Researcher: The target is the molybdopterin synthase sulfur carrier subunit from unclassified Flavobacteriaceae: MEMKLRYFGQLQEATGKKEEVLTEAFETLGNLRNFLVKRYPELNHVNFKIAQDNKIDSDSSSLSGNLIDLLPPFSGG

The starting antibody Fv, numbered sequentially along each chain, is: VH: EVQLQQFGAELVKPGASVKISCKASGYTFTSYSMDWVKQSHGKSLEWIGDISPKYGFSVYNQKFKGKATLTVDKSSSTAYMELRSLTSEDTAIYYCARDKHSVPAHWGQGTSVTVSS VL: DIVMTQSPSSLSVSAGEKVTMSCKSSQSLLDDYYLKIYLAWYQQKPGQPPKLLISGASNRESGVPDRFTGSGSGTDFTLTISSVQAEDLAVYYCQNYLQVPLTFGAGTKLELK

Predicted starting complex, target first:
């Protein structure tokens, strides 16, 4: 099952990409985070958030769909 | 049908600012990013940056940081670009374009900005 | 930034002829993990905005005539028009979308003799 990732704000600069499609399966968002940090080392310097179903979820959460938004840290927010 | 409405012309003085609009219809405005692209006379196309209406985040081509500011108004499904401290180098046609799989796919007709003293 | 170089800058051909134009990128547009290609082609007719013709180097957009064929991988890409029609008079741009900033070639202008 394909999963689409969308990169927002400074994450586009860190990865160079607006979006990409992954074909791997991940049990948790934490597993996905670990994969992305290995794929894009620049992400180690950004405390990014992972959102699915219009909600920022914790790393222990399961993937709930095939569209994931990767968001930069909020300022003052 | 995806439509991006831009107004055709802006005549402005050097040193001023201009804010040009791009009104979207025919799709869910918050579901797709909006790109802005400059085309100078006799020159190729230059990507200025994009903005996500869903989250409000923008990414800029380094060449345009400090020159362009991208904003959206979700209630009117309108994207805006403000160009500041205008010079003759800013005279160009400016397009908005909606992304499709990371590529600018649906384009407005463009707004011609002319900077003259 | 990824530099996109197009050649030739202009072409003059007769209707019905086959046309080939080149686009080269300063680095590979192939995603080496998923083997996807991030190259687009646009057509811009006089007085009009650019129109997306091809994405993924070879994937024709809906409504684009079969005479338009994109090919290539890595750093070398080609747009071919198998039998040029009068309405194909335009400038053709290639574009990187592997990395931001998105970058365009300078264009190839197609003229009819």
């Amino acid at each position: 099952m394909e999963m689409k990732l969308r990169y927002f704000g400074q994450l586009q600069e860190a990865t160079g990409k607006k979006e990409e499609v992954l074909t791997e399966a991940f049990e948790t968002l934490g597993n996905l985070r670990n994969f992305l940090v290995k794929r894009y080392p620049e992400l180690n310097h950004v405390n990014f958030k992972i959102a699915q179903d219009n909600k920022i979820d914790s790393d222990s959460s399961s993937l709930s769909g095939n569209l994931i938004d990767l968001l930069p840290p909020f300022s003052g927010g | 049908e995806v439509q991006l409405q831009q107004f055709g012309a802006e005549l402005v003085k050097p040193g001023a600012s201009v804010k040009i609009s791009c009104k979207a219809s025919g799709y869910t405005f918050t579901s797709y990013s909006m790109d802005w692209v400059k085309q100078s006379h006799g020159k190729s196309l230059e990507w200025i940056g994009d903005i996500s209406p869903k989250y409000g985040f923008s990414v800029y081509n380094q060449k345009f940081k400090g020159k362009a500011t991208l904003t959206v108004d979700k209630s009117s499904s309108t994207a805006y670009m403000e160009l500041r401290s205008l010079t003759s180098e800013d005279t160009a046609i400016y397009y908005c374009a909606r992304d499709k799989h990371s590529v600018p796919a649906h384009w407005g007709q463009g707004t011609s900005v002319t900077v003259s003293s | 930034d990824i530099v996109m170089t197009q050649s030739p800058s202009s072409l003059s051909v007769s209707a019905g002829e086959k046309v080939t134009m080149s686009c080269k990128s300063s680095q590979s547009l192939l995603d080496d993990y998923y083997l996807k290609i991030y190259l687009a082609w646009y057509q811009q007719k006089p007085g009009q905005p650019p129109k997306l013709l091809i994405s993924g180097a070879s994937n024709r957009e809906s409504g684009v005539p079969d005479r338009f064929t994109g090919s290539g991988s890595g750093t070398d890409f080609t747009l071919t028009i198998s039998s040029v029609q009068a309405e194909d008079l335009a400038v053709y741009y290639c574009q990187n979308y592997l990395q931001v900033p998105l970058t365009f070639g300078a264009g190839t202008k197609l003229e009819l003799k």

Modeller: Every structure here, and every verdict on whether binding rises, falls or holds, is computed rather than measured.

Researcher: What does VL D31Y/L102W do in the first round?

Modeller: Predicted affinity decreases sharply. Originally, VL D31 forms salt bridges with target K17 and R39, and VL L102 rests against target K18. The variant cannot be placed reliably, so lost charge pairing and crowding by the larger rings are only possible causes. The starting design remains the running best.

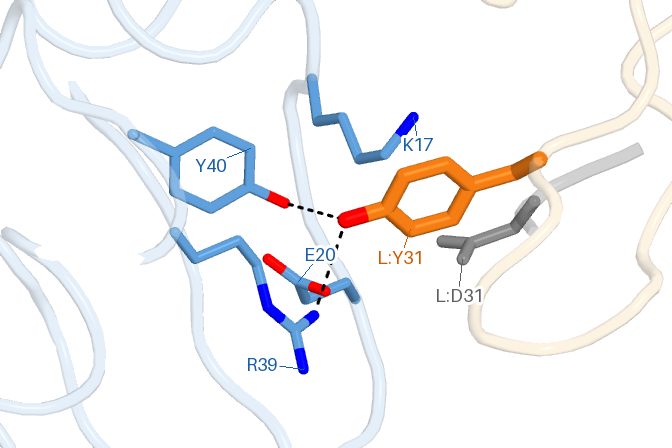
VL D31Y beside target K17, E20, R39 and Y40, with the old side chain gray, the new one orange and target residues blue. Only one of the repeated predictions is pictured each time, with dashes for its possible hydrogen bonds; the text counts only contacts that most of the models share.

Researcher: What about VH Y55S/D99G with VL L102V?

Modeller: There is a large decrease in predicted affinity, so the mutations are dropped. VH Y55 had covered target F8 and L71 and hydrogen-bonded to D69, while VH D99 and VL L102 met target K18. No dependable complex emerges, but shortening all these side chains plausibly sacrifices both packing and a salt bridge.

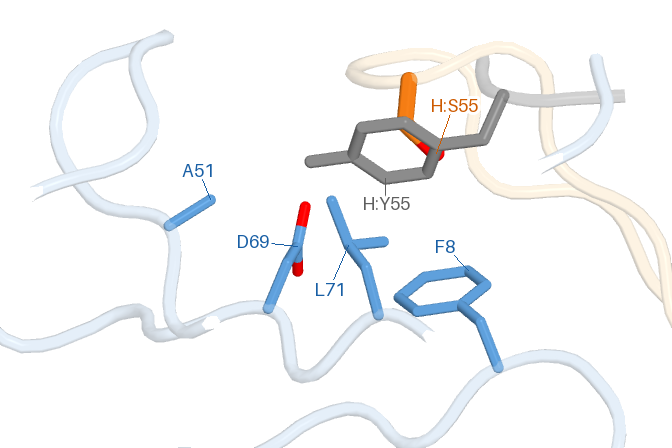
VH Y55S with target F8, A51, D69 and L71.

Researcher: How does VL D31N/L98M/V100L fare?

Modeller: Predicted affinity decreases, and the starting design stays. Neutral VL N31 gives up the salt bridges to target K17 and R39, and VH S102 loses its hydrogen bond to the target E19 backbone. VL M98 remains peripheral, while VL L100 keeps the backbone bond to target G16 and reaches K18. The polar losses may outweigh that added packing.

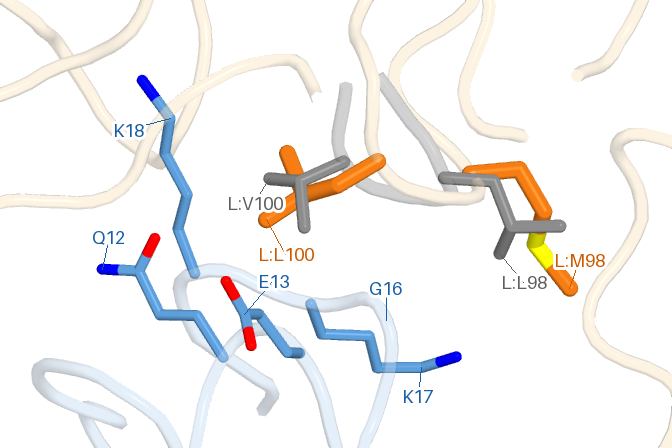
VL L98M/V100L with target Q12, E13, G16, K17 and K18.

Researcher: And VH D50M/F57D with VL Y33P/Y34F?

Modeller: Predicted affinity decreases greatly, so none is kept. The mutations remove VH D50's charge beside target K18, VH F57's ring against target F8, P72 and F74, and the VL tyrosines that hydrogen-bond to target E24. Any of these could matter, and the modelled complex is too uncertain to say which.

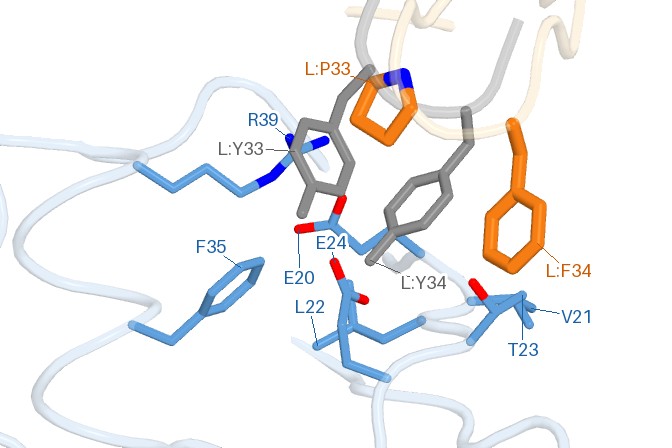
VL Y33P/Y34F, laid onto the earlier design's pose, near target L22, T23, E24 and F35.

Researcher: What happens with VH S31D and VL L98Y?

Modeller: Predicted affinity increases, making this the running best. VL L98 only grazed target G16 and K17, whereas the tyrosine lies against K17, as VL Y38 now does. Aromatic rings suit a lysine's long hydrocarbon stem, which may compensate for VL D31 losing its salt bridge there. VH D31 keeps the backbone hydrogen bond to target R6, and its negative charge could also help.

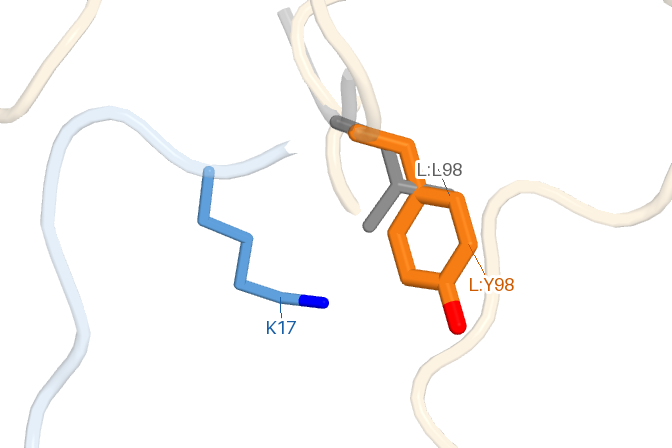
VL L98Y with target K17.

Researcher: What comes of VH Y55W with VL K36V/A57G/V100I?

Modeller: This set increases predicted affinity and is carried forward. VH W55 retains the contacts with target F8, D69 and L71, including the hydrogen bond to D69, and extends to A51 and F74. Tryptophan offers a broader ring while still donating a hydrogen bond. VL I100 adds packing against target E13, while VL V36 and G57 make no persistent contact. Fuller coverage by VH W55 and VL I100 is a likely explanation, though neither is tested alone.

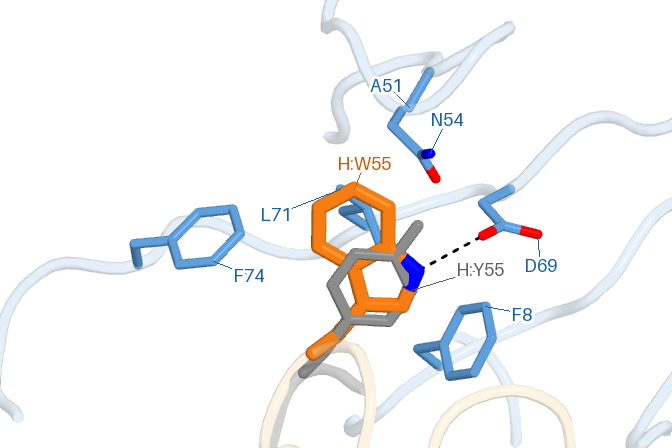
VH Y55W with target F8, A51, D69, L71 and F74.

Researcher: How about VH K54R/S102A with VL Y34S?

Modeller: Predicted affinity increases, and this becomes the running best. VH R54 keeps a hydrogen bond to target N54 and settles against it, losing the salt bridge to target D69 but also the close approach to positive R6. VH A102 fits against target K18 and E19, bonding to E19 through its backbone. The small VL S34 trades contacts with target L22, E24 and R39 for V21, while VL Y33 picks up target L22, T23 and R39. Reduced repulsion and this repacking may both contribute.

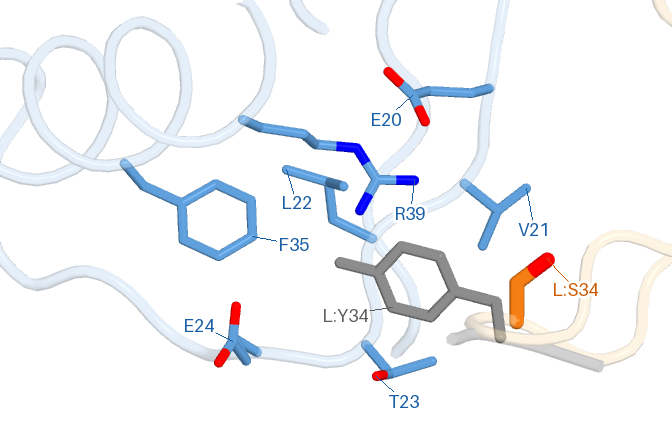
VL Y34S with target V21, L22, T23, E24 and R39.

Researcher: What is the result of VH D35Y with VL D31S/Y33F/Y98L?

Modeller: It is a decrease in predicted affinity, so the running best stands. VH Y35 touches target K18 but cannot replace the aspartate's salt bridge. VL F33 lacks the hydrogen bonds to target T23 and E24, VL L98 only skims target K17, and VL S31 has no lasting contact. A weaker hold on the neighbouring target lysines is one reasonable reading.

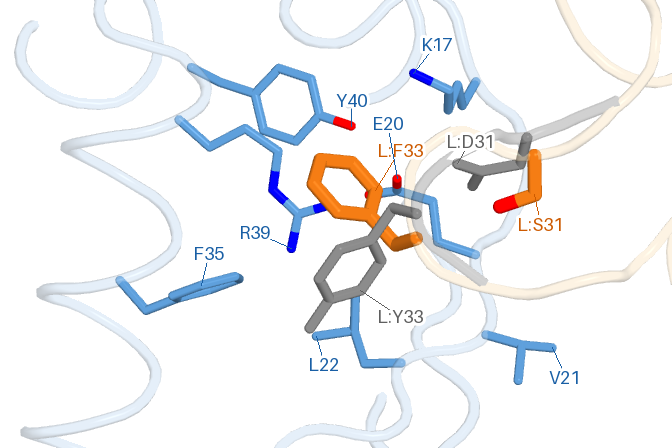
VL D31S/Y33F with target K17, E20, L22 and R39.

Researcher: And VH D31V/S33I/D99W with VL I100L?

Modeller: Predicted affinity decreases steeply, and the set is discarded. VH W99 replaces a salt bridge to target K18 with packing alone, probably leaving that charge less well compensated. VL L100 shifts contact from target E13 to K18. VH I33 gains packing against target F8 and VH V31 stays marginal at target R6, but the added hydrophobic bulk does not rescue the combination.

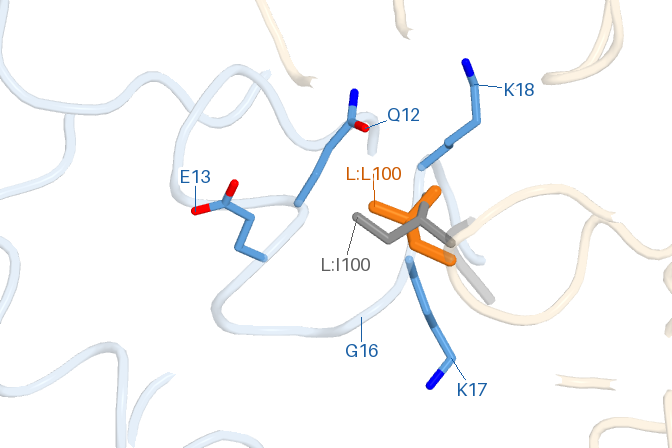
VL I100L with target Q12, E13, G16 and K18.

Researcher: Where does VH W55F with VL Y33R/S34H/Y98F lead?

Modeller: To a large decrease in predicted affinity, leaving the running best in place. VH F55 still meets target F8 and L71, but loses A51, N54 and the hydrogen bond to D69. VL F98 slips away from target K17. VL R33 pairs with target E24 but sits near positive R39, and VL H34 gains hydrogen bonds to target V21, T23 and E24. Those new bonds apparently cannot make up for the losses.

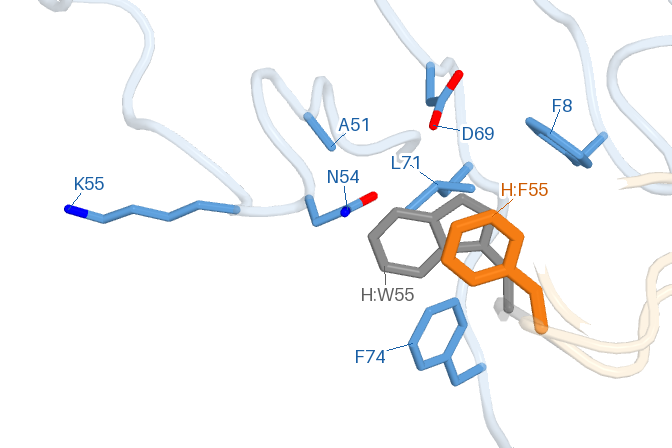
VH W55F with target F8, A51, N54, D69 and L71.

Researcher: What does VL Y33T/E61Q/Q99K do?

Modeller: Predicted affinity is about the same, and the mutations are not adopted. VL Q61 is off the interface, and VL K99 only brushes target G16, as the glutamine did. VL T33 gives up the tyrosine's packing and its hydrogen bonds to target T23 and E24, suggesting that those contacts are dispensable here.

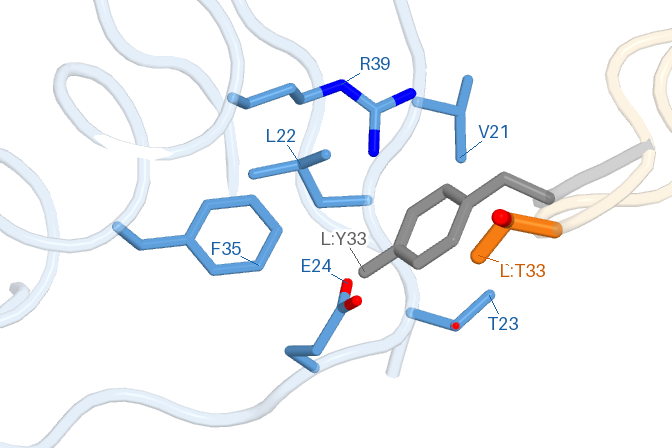
VL Y33T with target L22, T23, E24 and R39.

Researcher: And VH P104F with VL D32E?

Modeller: They leave predicted affinity essentially unchanged, so the running best holds. Neither position steadily engages the target before or after. Elsewhere, VL Y38 gains a bond to the target V21 backbone while VL Y33 loses its bond to target T23, possibly an even exchange.

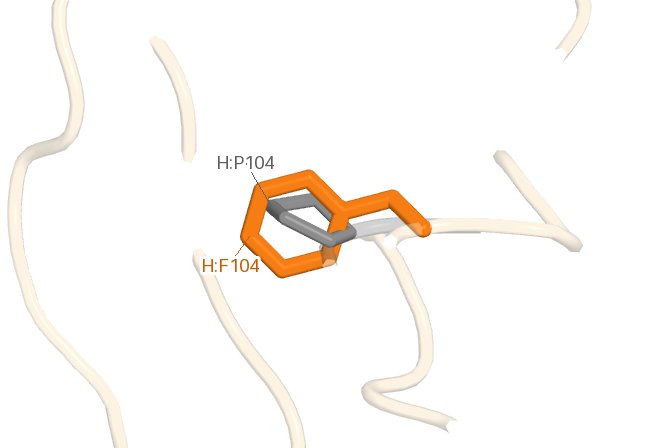
VH P104F, with no target residue close enough to be drawn.

Researcher: How does VH R54K with VL V36L/Y38R/I100V turn out?

Modeller: Predicted affinity decreases markedly, and nothing carries forward. VH K54 regains its salt bridge to target D69 along with its proximity to positive R6. VL L36 loses the contact that valine had by now made with target V21, and VL V100 exchanges target E13 for K18. VL R38 pairs with target E19, but VH A102's backbone bond to that residue disappears. The new salt bridges seem to come at the expense of the surrounding fit.

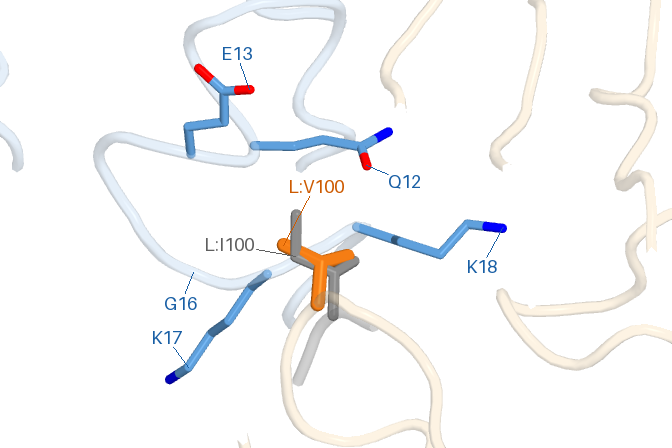
VL I100V with target Q12, E13, G16 and K18.

Researcher: What about VH F57H with VL Y38L/L102Y?

Modeller: A sharp decrease in predicted affinity rules this set out. VH H57 keeps target F8 and P72 and reaches G76, but loses G9, L71 and F74. A smaller, more polar ring probably suits that hydrophobic patch less. VL L38 is out of contact. VL Y102 adds hydrogen bonds to target Q12 and G16, yet VH K65, H101 and A102 lose their polar links to target E13, K4 and E19, hinting at a wider disturbance.

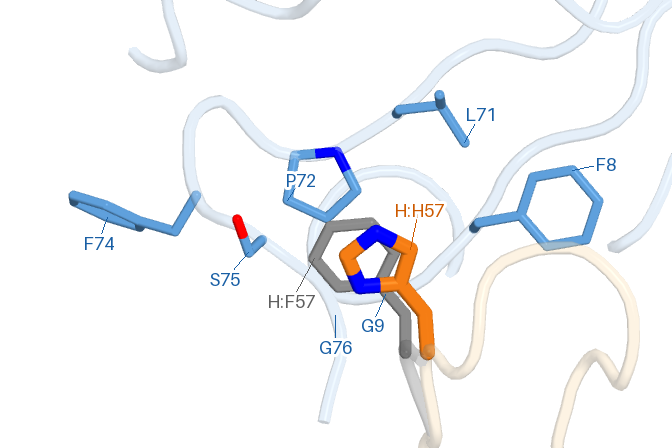
VH F57H with target F8, G9, L71, P72, F74 and G76.

Researcher: What follows from VH W55Y with VL I100T?

Modeller: Predicted affinity decreases, so the running best is retained. VH Y55 still hydrogen-bonds to target D69 but no longer reaches A51 or N54. VL T100 keeps the backbone bond to target G16 and touches K18, but loses packing on Q12, E13 and G16. Since both hydrogen bonds survive, reduced surface coverage is a plausible cause.

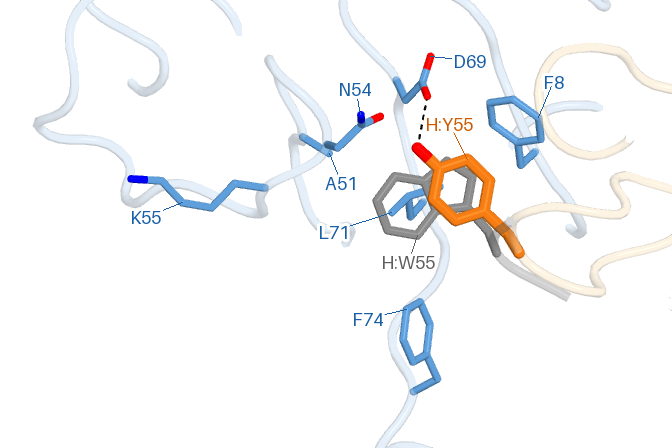
VH W55Y with target F8, A51, N54, D69 and L71.

Researcher: And VH W55L/D99T with VL D31H/I100D?

Modeller: Predicted affinity decreases greatly, and these are set aside. Without a trustworthy pose, the new contacts are unknown. The mutations remove the ring on target F8 and an acid beside target K18, and VL D100 brings negative charge to a position that faced target E13. Each could be costly.

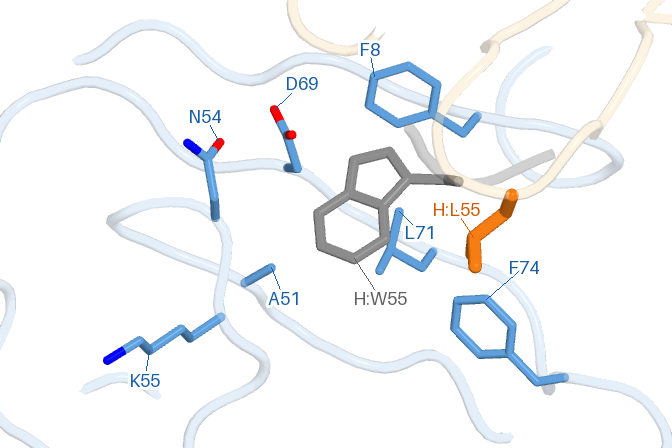
VH W55L, laid onto the earlier design's pose, near target F8, A51, D69 and L71.

Researcher: How does VH P104F with VL L35N/Q99K fare?

Modeller: Predicted affinity holds roughly level, and the running best stays. VH F104 and VL N35 have no stable target contact, and VL K99 remains at the fringe by target G16. VL Y33 again loses its bond to target T23 as VL Y38 gains one to target V21.

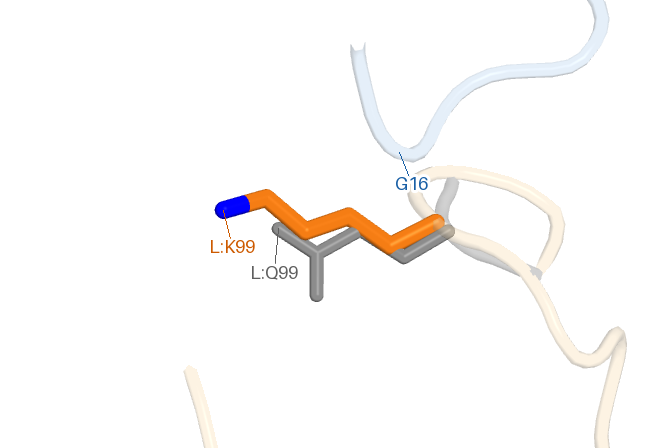
VL Q99K with target G16.

Researcher: Which design is best overall?

Modeller: The one from round seven, with a large increase in predicted affinity over the start and a confidently modelled interface. It carries VH S31D/K54R/Y55W/S102A and VL Y34S/K36V/A57G/L98Y/V100I: VH: EVQLQQFGAELVKPGASVKISCKASGYTFTDYSMDWVKQSHGKSLEWIGDISPRWGFSVYNQKFKGKATLTVDKSSSTAYMELRSLTSEDTAIYYCARDKHAVPAHWGQGTSVTVSS VL: DIVMTQSPSSLSVSAGEKVTMSCKSSQSLLDDYSLVIYLAWYQQKPGQPPKLLISGGSNRESGVPDRFTGSGSGTDFTLTISSVQAEDLAVYYCQNYYQIPLTFGAGTKLELK

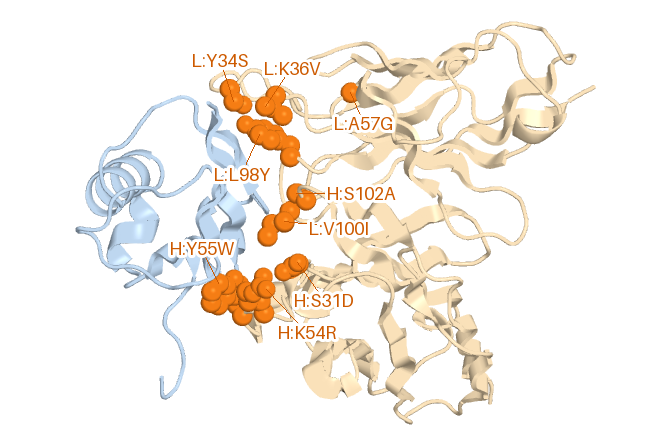
The whole final complex, with the target pale blue, the binder pale orange and side chains that differ from the start as orange spheres.

Researcher: What does this target want from a binder?

Modeller: The mutations came in groups, so individual preferences are inferred. The predictions favor acids at VH D35, D50 and D99 around target K18, with a medium-sized hydrophobic side chain, VL L102, alongside. They favor aromatics over the target's F8 and L71 patch: VH F57, and VH W55, which also hydrogen-bonds to target D69. Around these, they favor VL I100 against target Q12, E13 and G16, VL Y98 along target K17, VH R54 at target N54, and small residues at VH A102 and VL S34.

VH position 104 and VL position 99 appear tolerant, and VL position 33 accepts threonine. The predictions argue against replacing the acids around target K18, shrinking the VH aromatics or making them more polar, putting a polar side chain at VL position 100, or changing the bulk of VL L102. Extra hydrogen bonds or salt bridges are not expected to help when they come with losses in this core.